# Editing a nanobody against an Alosa Rieske domain protein

The nanobody covers a surface of strands and adjoining loops on a Rieske domain-containing protein from Alosa. The patch is rich in aromatic and basic side chains, with a proline-containing loop along one side.

Target sequence (possibly one domain of the full protein): MTTEVNGVCGQAHFVGKRKDLVQAKRSVRTVDGRELIIIYHPDTFYALDLHCYHAGSKLELGDIEEIDKKLCIICPKHKYKITLAEGEGLYRAADPRQEKRIYKWYSKGIKQRVHKVTEDGGDVFVTLSDTTCYIESDYYYTEKGRKDRELVDDNKGIDTSEDDEDC

Starting nanobody: EVQLVESGGGLVQAGGSLRLSCVASGIDLDIGQVAWYRQPPGNERDWVATILEDETGYADSVKGRFTVSRDNAKNTLYLQMNSLEPEDTATYYCWDSQAEIWGQGTLVTVSS

Predicted structure:
Amino acid sequence: MTTEVNGVCGQAHFVGKRKDLVQAKRSVRTVDGRELIIIYHPDTFYALDLHCYHAGSKLELGDIEEIDKKLCIICPKHKYKITLAEGEGLYRAADPRQEKRIYKWYSKGIKQRVHKVTEDGGDVFVTLSDTTCYIESDYYYTEKGRKDRELVDDNKGIDTSEDDEDC
Amino acid sequence: EVQLVESGGGLVQAGGSLRLSCVASGIDLDIGQVAWYRQPPGNERDWVATILEDETGYADSVKGRFTVSRDNAKNTLYLQMNSLEPEDTATYYCWDSQAEIWGQGTLVTVSS
């Protein structure tokens, strides 16, 4: 099935039955050679690049928290806060020009690529986001980026998971 | 693993200088806000200095005496402390807003 959504010109790929994905809450899928995490929380599907934009760690085991009224996944290794809807990196800071430390949430912009999720009957599909504009998580799907995230995994370089080597 | 490791503390005479370092691993210090805090004996941690983007800020008590800087190539935050006074005696901590973590601290003792 091929659909055009949000200016993205690509095929919608089946990623699972709604019932199964809802029960799992989060699932890893490879779509057109790209590893994604599919998240159902609390009543909405999200699809994001699996590998965190910072150093390529998998987001699969990350906590989901509401931060600054936005749902975020927290990178389990590096605690980077990534919004589910937009892929923004959030951080807390206080104005350096003022001695009183009043902390607020800031965005460093879109850092993690998100993908379009659609439903048809009991089936769930993902259409990959257009990569003509660079987003930092894209690095971990290049040849060099895949090698970098393999080296970080366990210092052994023998990771056989659903990493980008299959792309 | 995410870690911040402070070093450079020690015993110094009033009027002297020290340079503290905070080396990060597992995170990138040039993103978000990084800061130095200090905890005097028996007291709460107090903010000392910060970098957010390219902008620095200092607590009034250290302005003109302390300088915070960052070396992105070494992923290291520095605190240059000049004209030290006994009131500067504290354990100095590095803090990172991305991971919301602290280092283990480095002790600075300024003798009168």
């Amino acid at each position: 099935m091929t659909t055009e959504v949000n200016g993205v010109c690509g095929q919608a790929h089946f990623v699972g039955k709604r019932k199964d994905l809802v029960q799992a809450k989060r699932s890893v899928r490879t779509v057109d050679g790209r590893e994604l995490i599919i998240i159902y929380h609390p009543d909405t599907f999200y699809a994001l690049d699996l590998h965190c934009y910072h150093a390529g760690s998998k987001l699969e085991l990350g906590d989901i928290e509401e931060i600054d009224k936005k749902l975020c996944i927290i990178c389990p290794k590096h605690k980077y806060k990534i919004t589910l809807a937009e892929g923004e990196g959030l951080y807390r800071a206080a104005d350096p020009r003022q001695e009183k430390r009043i902390y607020k949430w800031y965005s460093k912009g879109i850092k993690q690529r998100v993908h379009k999720v659609t439903e048809d009957g009991g089936d769930v599909f993902v259409t990959l986001s257009d990569t003509t504009c660079y987003i930092e998580s894209d690095y971990y799907y290049t040849e060099k980026g895949r090698k970098d995230r393999e080296l970080v995994d366990d210092n052994k370089g023998i990771d056989t998971s659903e990493d980008d080597e299959d792309c | 693993e995410v870690q911040l490791v402070e070093s450079g503390g020690g015993l110094v005479q009033a009027g002297g200088s020290l340079r503290l370092s905070c080396v990060a691993s597992g995170i990138d210090l040039d993103i978000g806000q990084v800061a130095w805090y200090r905890q005097p004996p028996g007291n709460e941690r107090d903010w000392v200095a910060t970098i957010l983007e390219d902008e620095t800020g200092y607590a009034d008590s250290v302005k003109g005496r302390f300088t915070v800087s960052r070396d992105n190539a070494k992923n290291t935050l520095y605190l240059q402390m000049n004209s030290l006074e006994p009131e500067d005696t504290a354990t100095y901590y590095c803090w990172d807003s991305q991971a919301e973590i602290w280092g283990q601290g480095t002790l600075v003792t300024v003798s009168s």

None of these binders has been made or tested, so all structures and binding outcomes are predictions. Numbering runs sequentially along each chain and follows no antibody scheme. Every edit is in the binder, and each trial is compared with the parent sequence, meaning the best design up to that point.

## Trial 1: Y58F/S97G

Y58F/S97G is expected to be a stronger binder and becomes the parent sequence. In CDR3, S97 hydrogen-bonds to the backbone of target R92, while G97 makes a backbone-to-backbone bond there. Binder Q98 and E100 gain packing against target Y91 and W105, respectively, and the backbone of binder G26 bonds to target H54.

Position 58 in CDR2 only grazes target P96 with either ring. Glycine may let CDR3 settle closer, but the two edits are not tested separately.

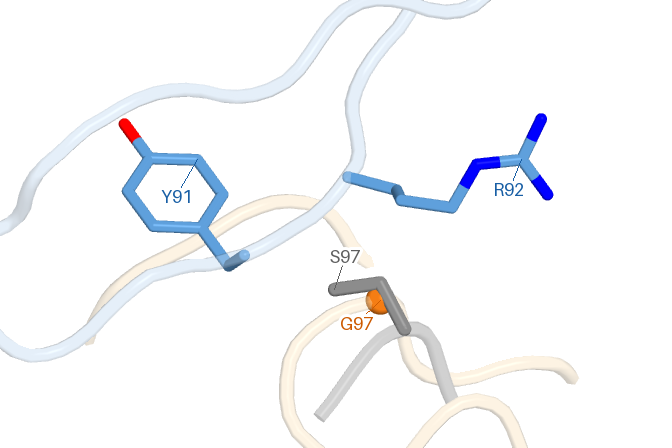
S97G beside target Y91 and R92, with the old side chain in gray, the new in orange and target residues in blue. These views use one predicted model apiece and draw its polar contacts as dashes; some don't hold up in repeat predictions, and the text doesn't count them.

## Trial 2: G32W/Q33I

G32W/Q33I is a far poorer predicted binder and is dropped. In the parent's CDR1, G32 lightly touches target Y91, while Q33 rests on target A93 and hydrogen-bonds to the A94 backbone. The variant cannot be placed reliably. Tryptophan may be too bulky here, and the isoleucine side chain cannot form a hydrogen bond.

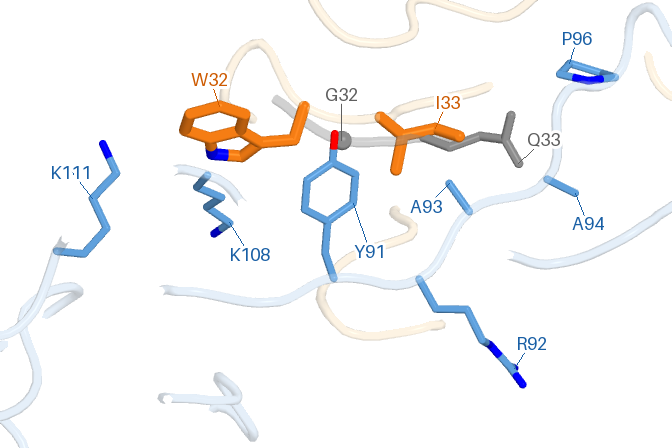
Q33I and G32W among target residues including Y91, A93 and A94.

## Trial 3: D28T/G32S/G57N

With D28T/G32S/G57N, the nanobody is expected to be a much weaker binder, so the parent sequence stays. All three original residues make marginal contacts: D28 with target H54 and Y80, G32 with target Y91, and G57 with target P96. There is no dependable model of the new complex. Losing a glycine in both CDR1 and CDR2 could strain those loops.

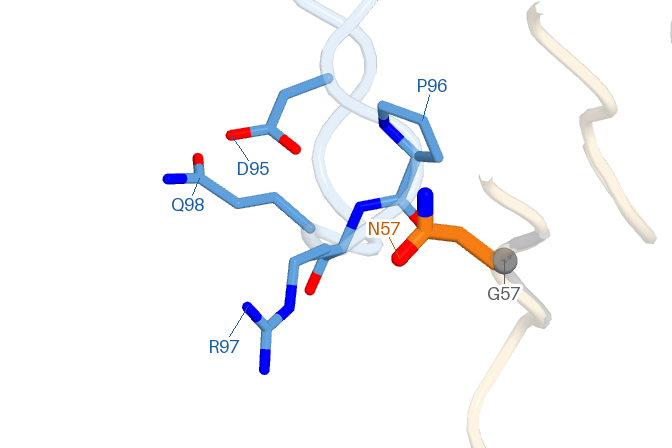
G57N near target P96 and R97, with the variant laid onto the earlier design's pose.

## Trial 4: I31E

I31E gives a better predicted binder and is carried forward. This CDR1 isoleucine lies against target K108. Glutamate keeps that packing and adds a salt bridge to the lysine, which probably outweighs the lost bond between the binder G26 backbone and target H54.

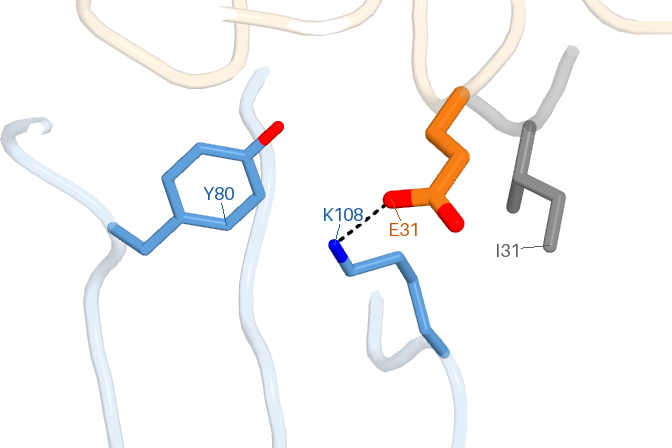
I31E with target Y80 and K108.

## Trial 5: E31Q/G97M/A99P

E31Q/G97M/A99P is expected to be a far weaker binder and is discarded. No trustworthy pose emerges, and each edit is a possible cause. Glutamine lacks the charge for the salt bridge to target K108. Methionine adds bulk where binder G97 pairs with the target R92 backbone. Proline restricts CDR3 where A99 skims target H78, K79 and K81.

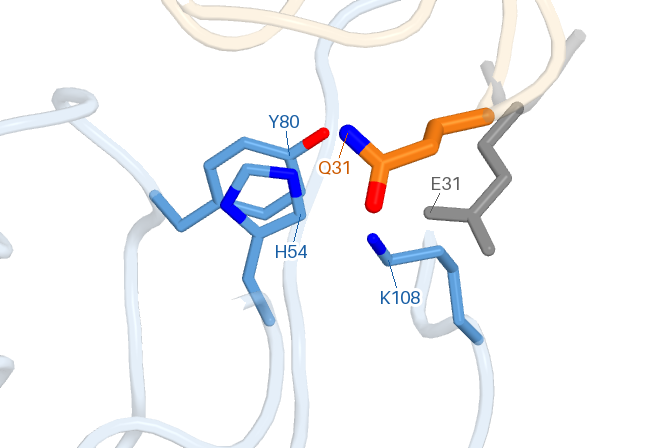
E31Q near target H54, Y80 and K108, with the variant superimposed on the earlier design's pose.

## Trial 6: E31F/Q33E/E53N

E31F/Q33E/E53N makes a better predicted binder, which takes over as the parent sequence. Binder F31 gives up the salt bridge but lies against both Y91 and K108 of the target. Binder E33 keeps the contacts with target A93 and A94, adds a salt bridge to R101, and both packs against and hydrogen-bonds to Y103.

In CDR2, position 53 still only brushes target Y91. Binder T50 trades packing on target P96 for a hydrogen bond to R101, and binder L52 leaves target Y91. The contacts suggest that the CDR1 edits drive the gain, although neither is isolated.

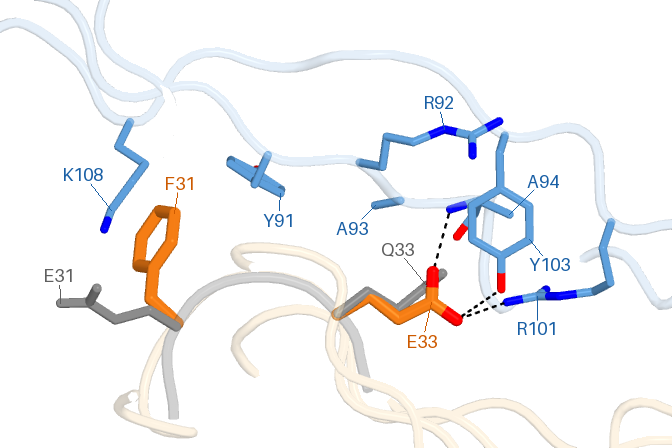
Q33E and E31F with target residues including Y91, R101, Y103 and K108.

## Trial 7: A99R

A99R is a much poorer predicted binder and is not kept. Alanine hardly contacts the target, whereas arginine packs against and hydrogen-bonds to target Y80. However, the backbones of binder D28 and Q98 lose their bonds to target Y80 and K81, and binder W95 comes off target R92. A long, positive side chain beside target K79 and K81 seems to disturb more than it adds.

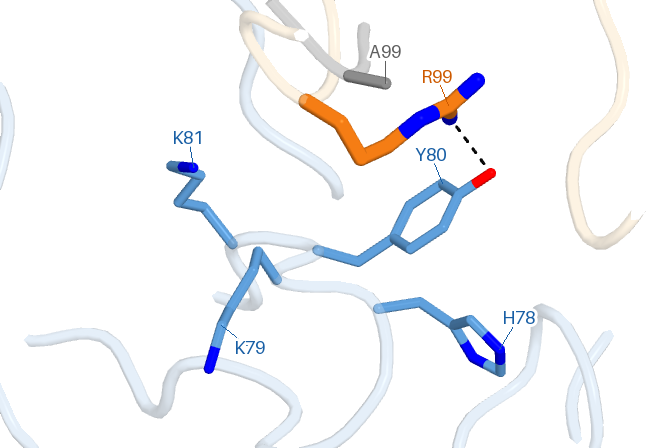
A99R beside target H78, K79, Y80 and K81.

## Trial 8: D28P/E100M

A far weaker binder is expected from D28P/E100M, leaving the parent sequence unchanged. Binder D28 makes a backbone hydrogen bond to target Y80. Proline, which has no backbone NH, instead rests against target H54.

In CDR3, E100 forms salt bridges with target K81 and R92 and lies against W105, while methionine keeps only the W105 contact. Binder W95 also loses its packing, and binder E33 its bond to target A94. Removing the charge is a plausible cause, but the proline may contribute.

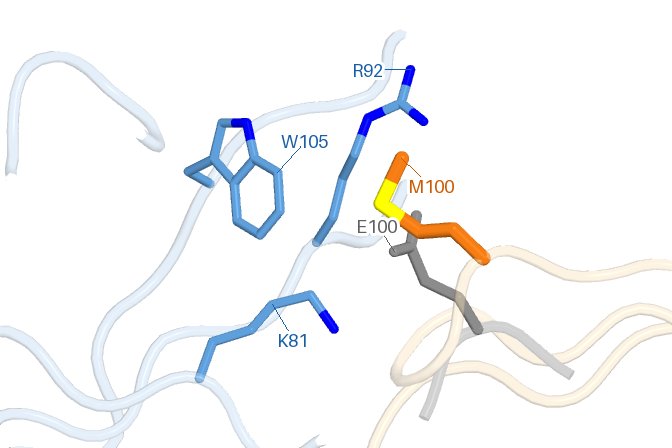
E100M with target K81, R92 and W105.

## Trial 9: G57V

G57V yields a far poorer predicted binder and is set aside. This CDR2 glycine scarcely touches target P96, and the variant has no reliable pose, so contacts do not explain the loss. The loop may need the space or backbone angles that glycine allows, which would also fit G57N in trial 3.

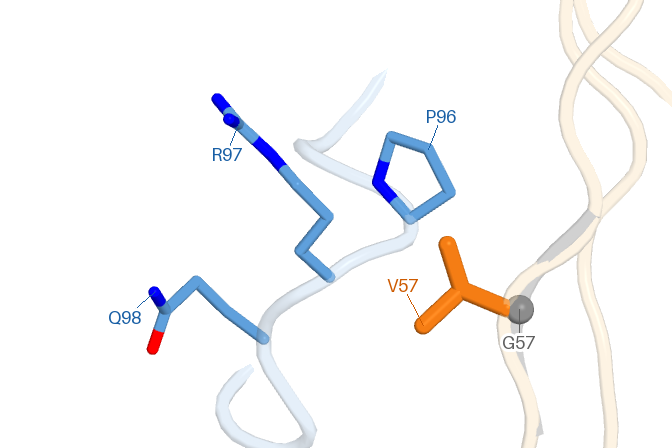
G57V near target P96, R97 and Q98, with the variant overlaid on the earlier design's pose.

## Trial 10: L52M

L52M is expected to be a weaker binder, so leucine stays in CDR2. Both side chains sit against target A93 and P96. Methionine also reaches target Y106, but binder E55 loses its packing on target P96. Branched leucine may fit this spot better than a longer, more flexible chain.

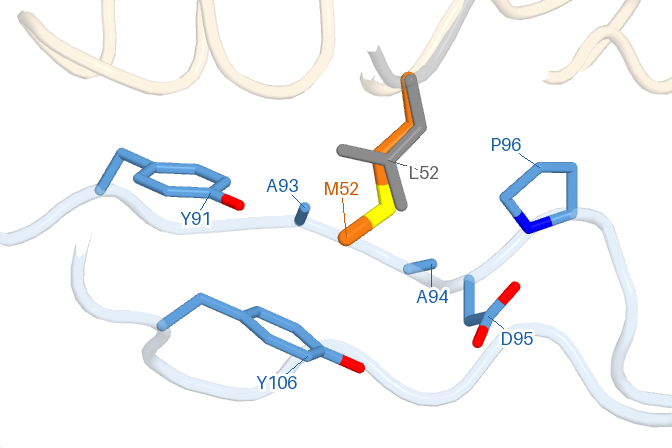
L52M among target residues including A93, P96 and Y106.

## Trial 11: G26H/E55T/Q98S

The G26H/E55T/Q98S variant is a poorer predicted binder and is dropped. Binder position 26, previously in faint contact, gains a backbone hydrogen bond to target H54. Binder T55 still touches target P96 but loses the R97 salt bridge. Binder S98 keeps the contacts with target Y80, K81 and K108 but no longer reaches Y91. Either shortened side chain could account for the decline.

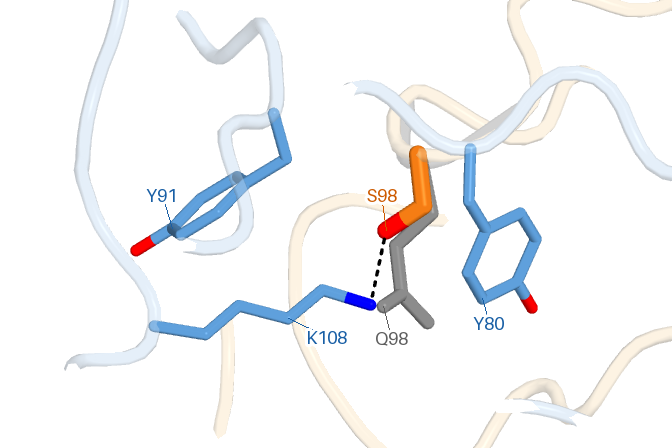
Q98S with target Y80, Y91 and K108.

## Trial 12: F31Y/G32K/A99Q

F31Y/G32K/A99Q is expected to be a much weaker binder, and the parent sequence stands. Like the residues they replace, Y31 covers target Y91 and K108, and K32 only grazes target Y91. Binder Q99 finds no stable contact.

The pose shifts, however. Some packing is gained around target A94, P96 and Y106, while binder V2 leaves target H78, and binder I27 and D28 lose their hold on target Y80. Extra bulk at 32 or 99 may be displacing the nanobody.

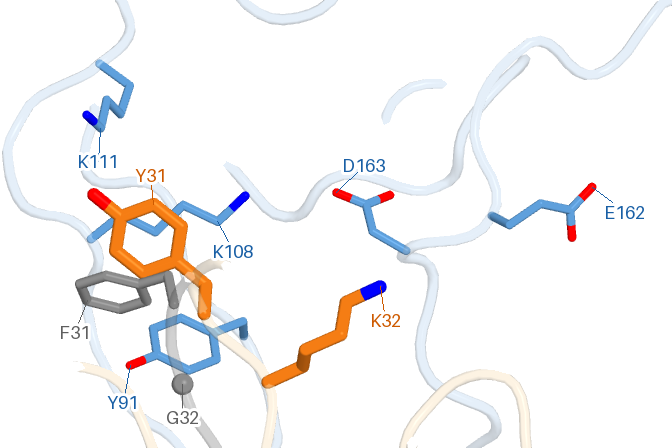
F31Y and G32K with target residues including Y91, K108 and K111.

## Trial 13: G26H/A99T

G26H/A99T is a better predicted binder, and both edits enter the parent sequence. Both original residues barely reach the target. Binder H26 again makes a backbone bond to target H54. Binder T99 packs against target Y80 and bonds through its backbone to K81, a link that binder Q98 loses. Binder I101 also gains packing on target K79. This trial alone cannot divide the credit.

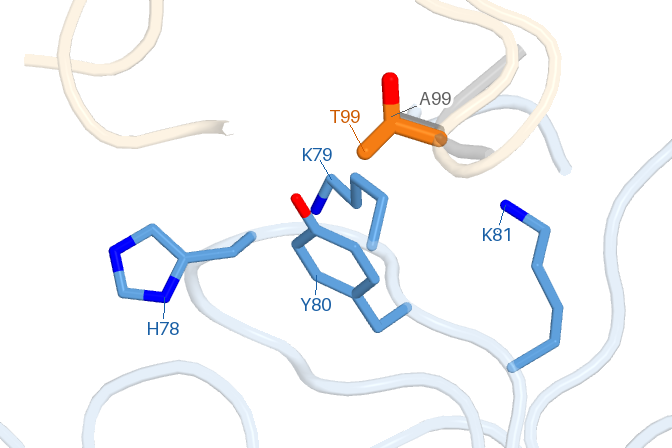
A99T next to target H78, K79, Y80 and K81.

## Trial 14: I27V/E55S/F58L

I27V/E55S/F58L is expected to be a weaker binder and is not adopted. Binder V27 largely loses isoleucine's packing on target Y80. Binder S55 gives up both the packing on target P96 and the R97 salt bridge, and binder L58 loses an already faint contact. Framework W47 and D60 also disengage from target E99. The smaller side chains probably loosen the fit, and the loss at 55 echoes trial 11.

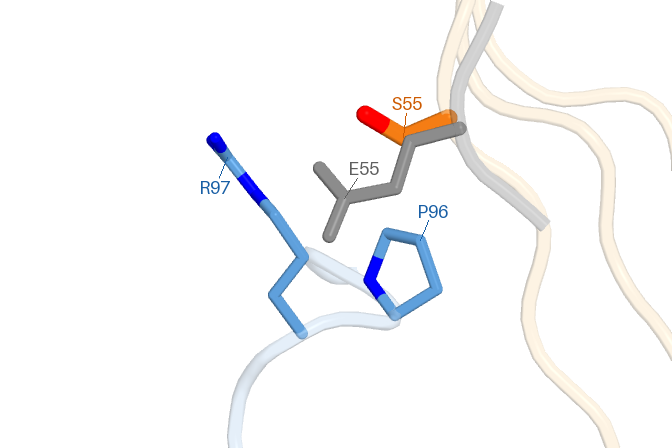
E55S beside target P96 and R97, with the old binder laid onto the new pose.

## Trial 15: T99A

T99A gives a poorer predicted binder, so threonine is retained. Alanine keeps the backbone bond to target K81 but loses the packing on Y80. Binder I101 comes off target K79, and the salt bridge from binder E55 to target R97 also disappears. Because H26 is unchanged, this reversal isolates a benefit from threonine, probably its compact fit against target Y80.

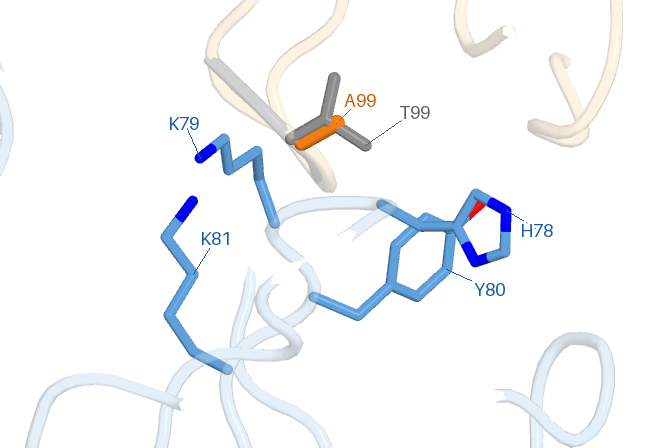
T99A next to target H78, K79, Y80 and K81.

## The resulting design

The best design comes from trial 13 and is expected to be a far stronger binder than the start, with a confidently modelled interface. It carries G26H/I31F/Q33E/E53N/Y58F/S97G/A99T.

Final nanobody: EVQLVESGGGLVQAGGSLRLSCVASHIDLDFGEVAWYRQPPGNERDWVATILNDETGFADSVKGRFTVSRDNAKNTLYLQMNSLEPEDTATYYCWDGQTEIWGQGTLVTVSS

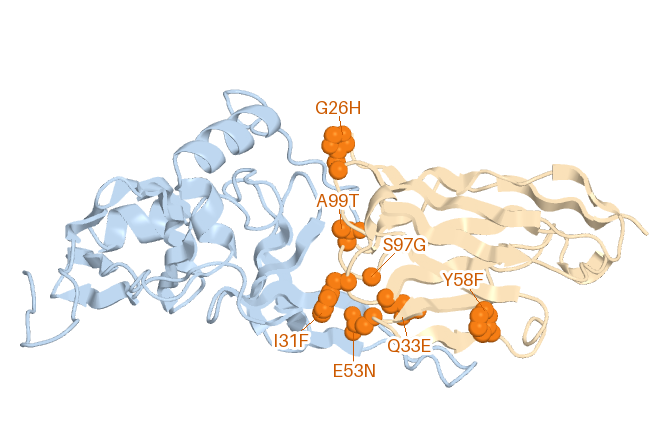
The whole final complex, with the target in pale blue, the binder in pale orange and side chains that differ from the start as orange spheres.

## What this target wants from a binder

The predictions favor acidic side chains facing the target's basic ones: binder E33 at target R101, E55 at target R97, and E100 at target K81 and R92. The evidence for each comes from combined edits. At binder position 31, glutamate beats isoleucine against target K108, although the best combination uses phenylalanine to cover target Y91 as well.

They also favor side chains of matched size. Binder L52 fits target A93 and P96, binder W95 covers target R92 and Y103, and binder I27, Q98 and T99 gather around target Y80. Backbone hydrogen bonds at binder positions 26, 28, 97 and 99 tie CDR1 and CDR3 to this surface.

The models argue for keeping glycine at binder position 57 and, less directly, at 32 and 97. They disfavor methionine at 52, long side chains at 99, and combinations that put proline at 28 or 99 or remove the acid at 55 or 100.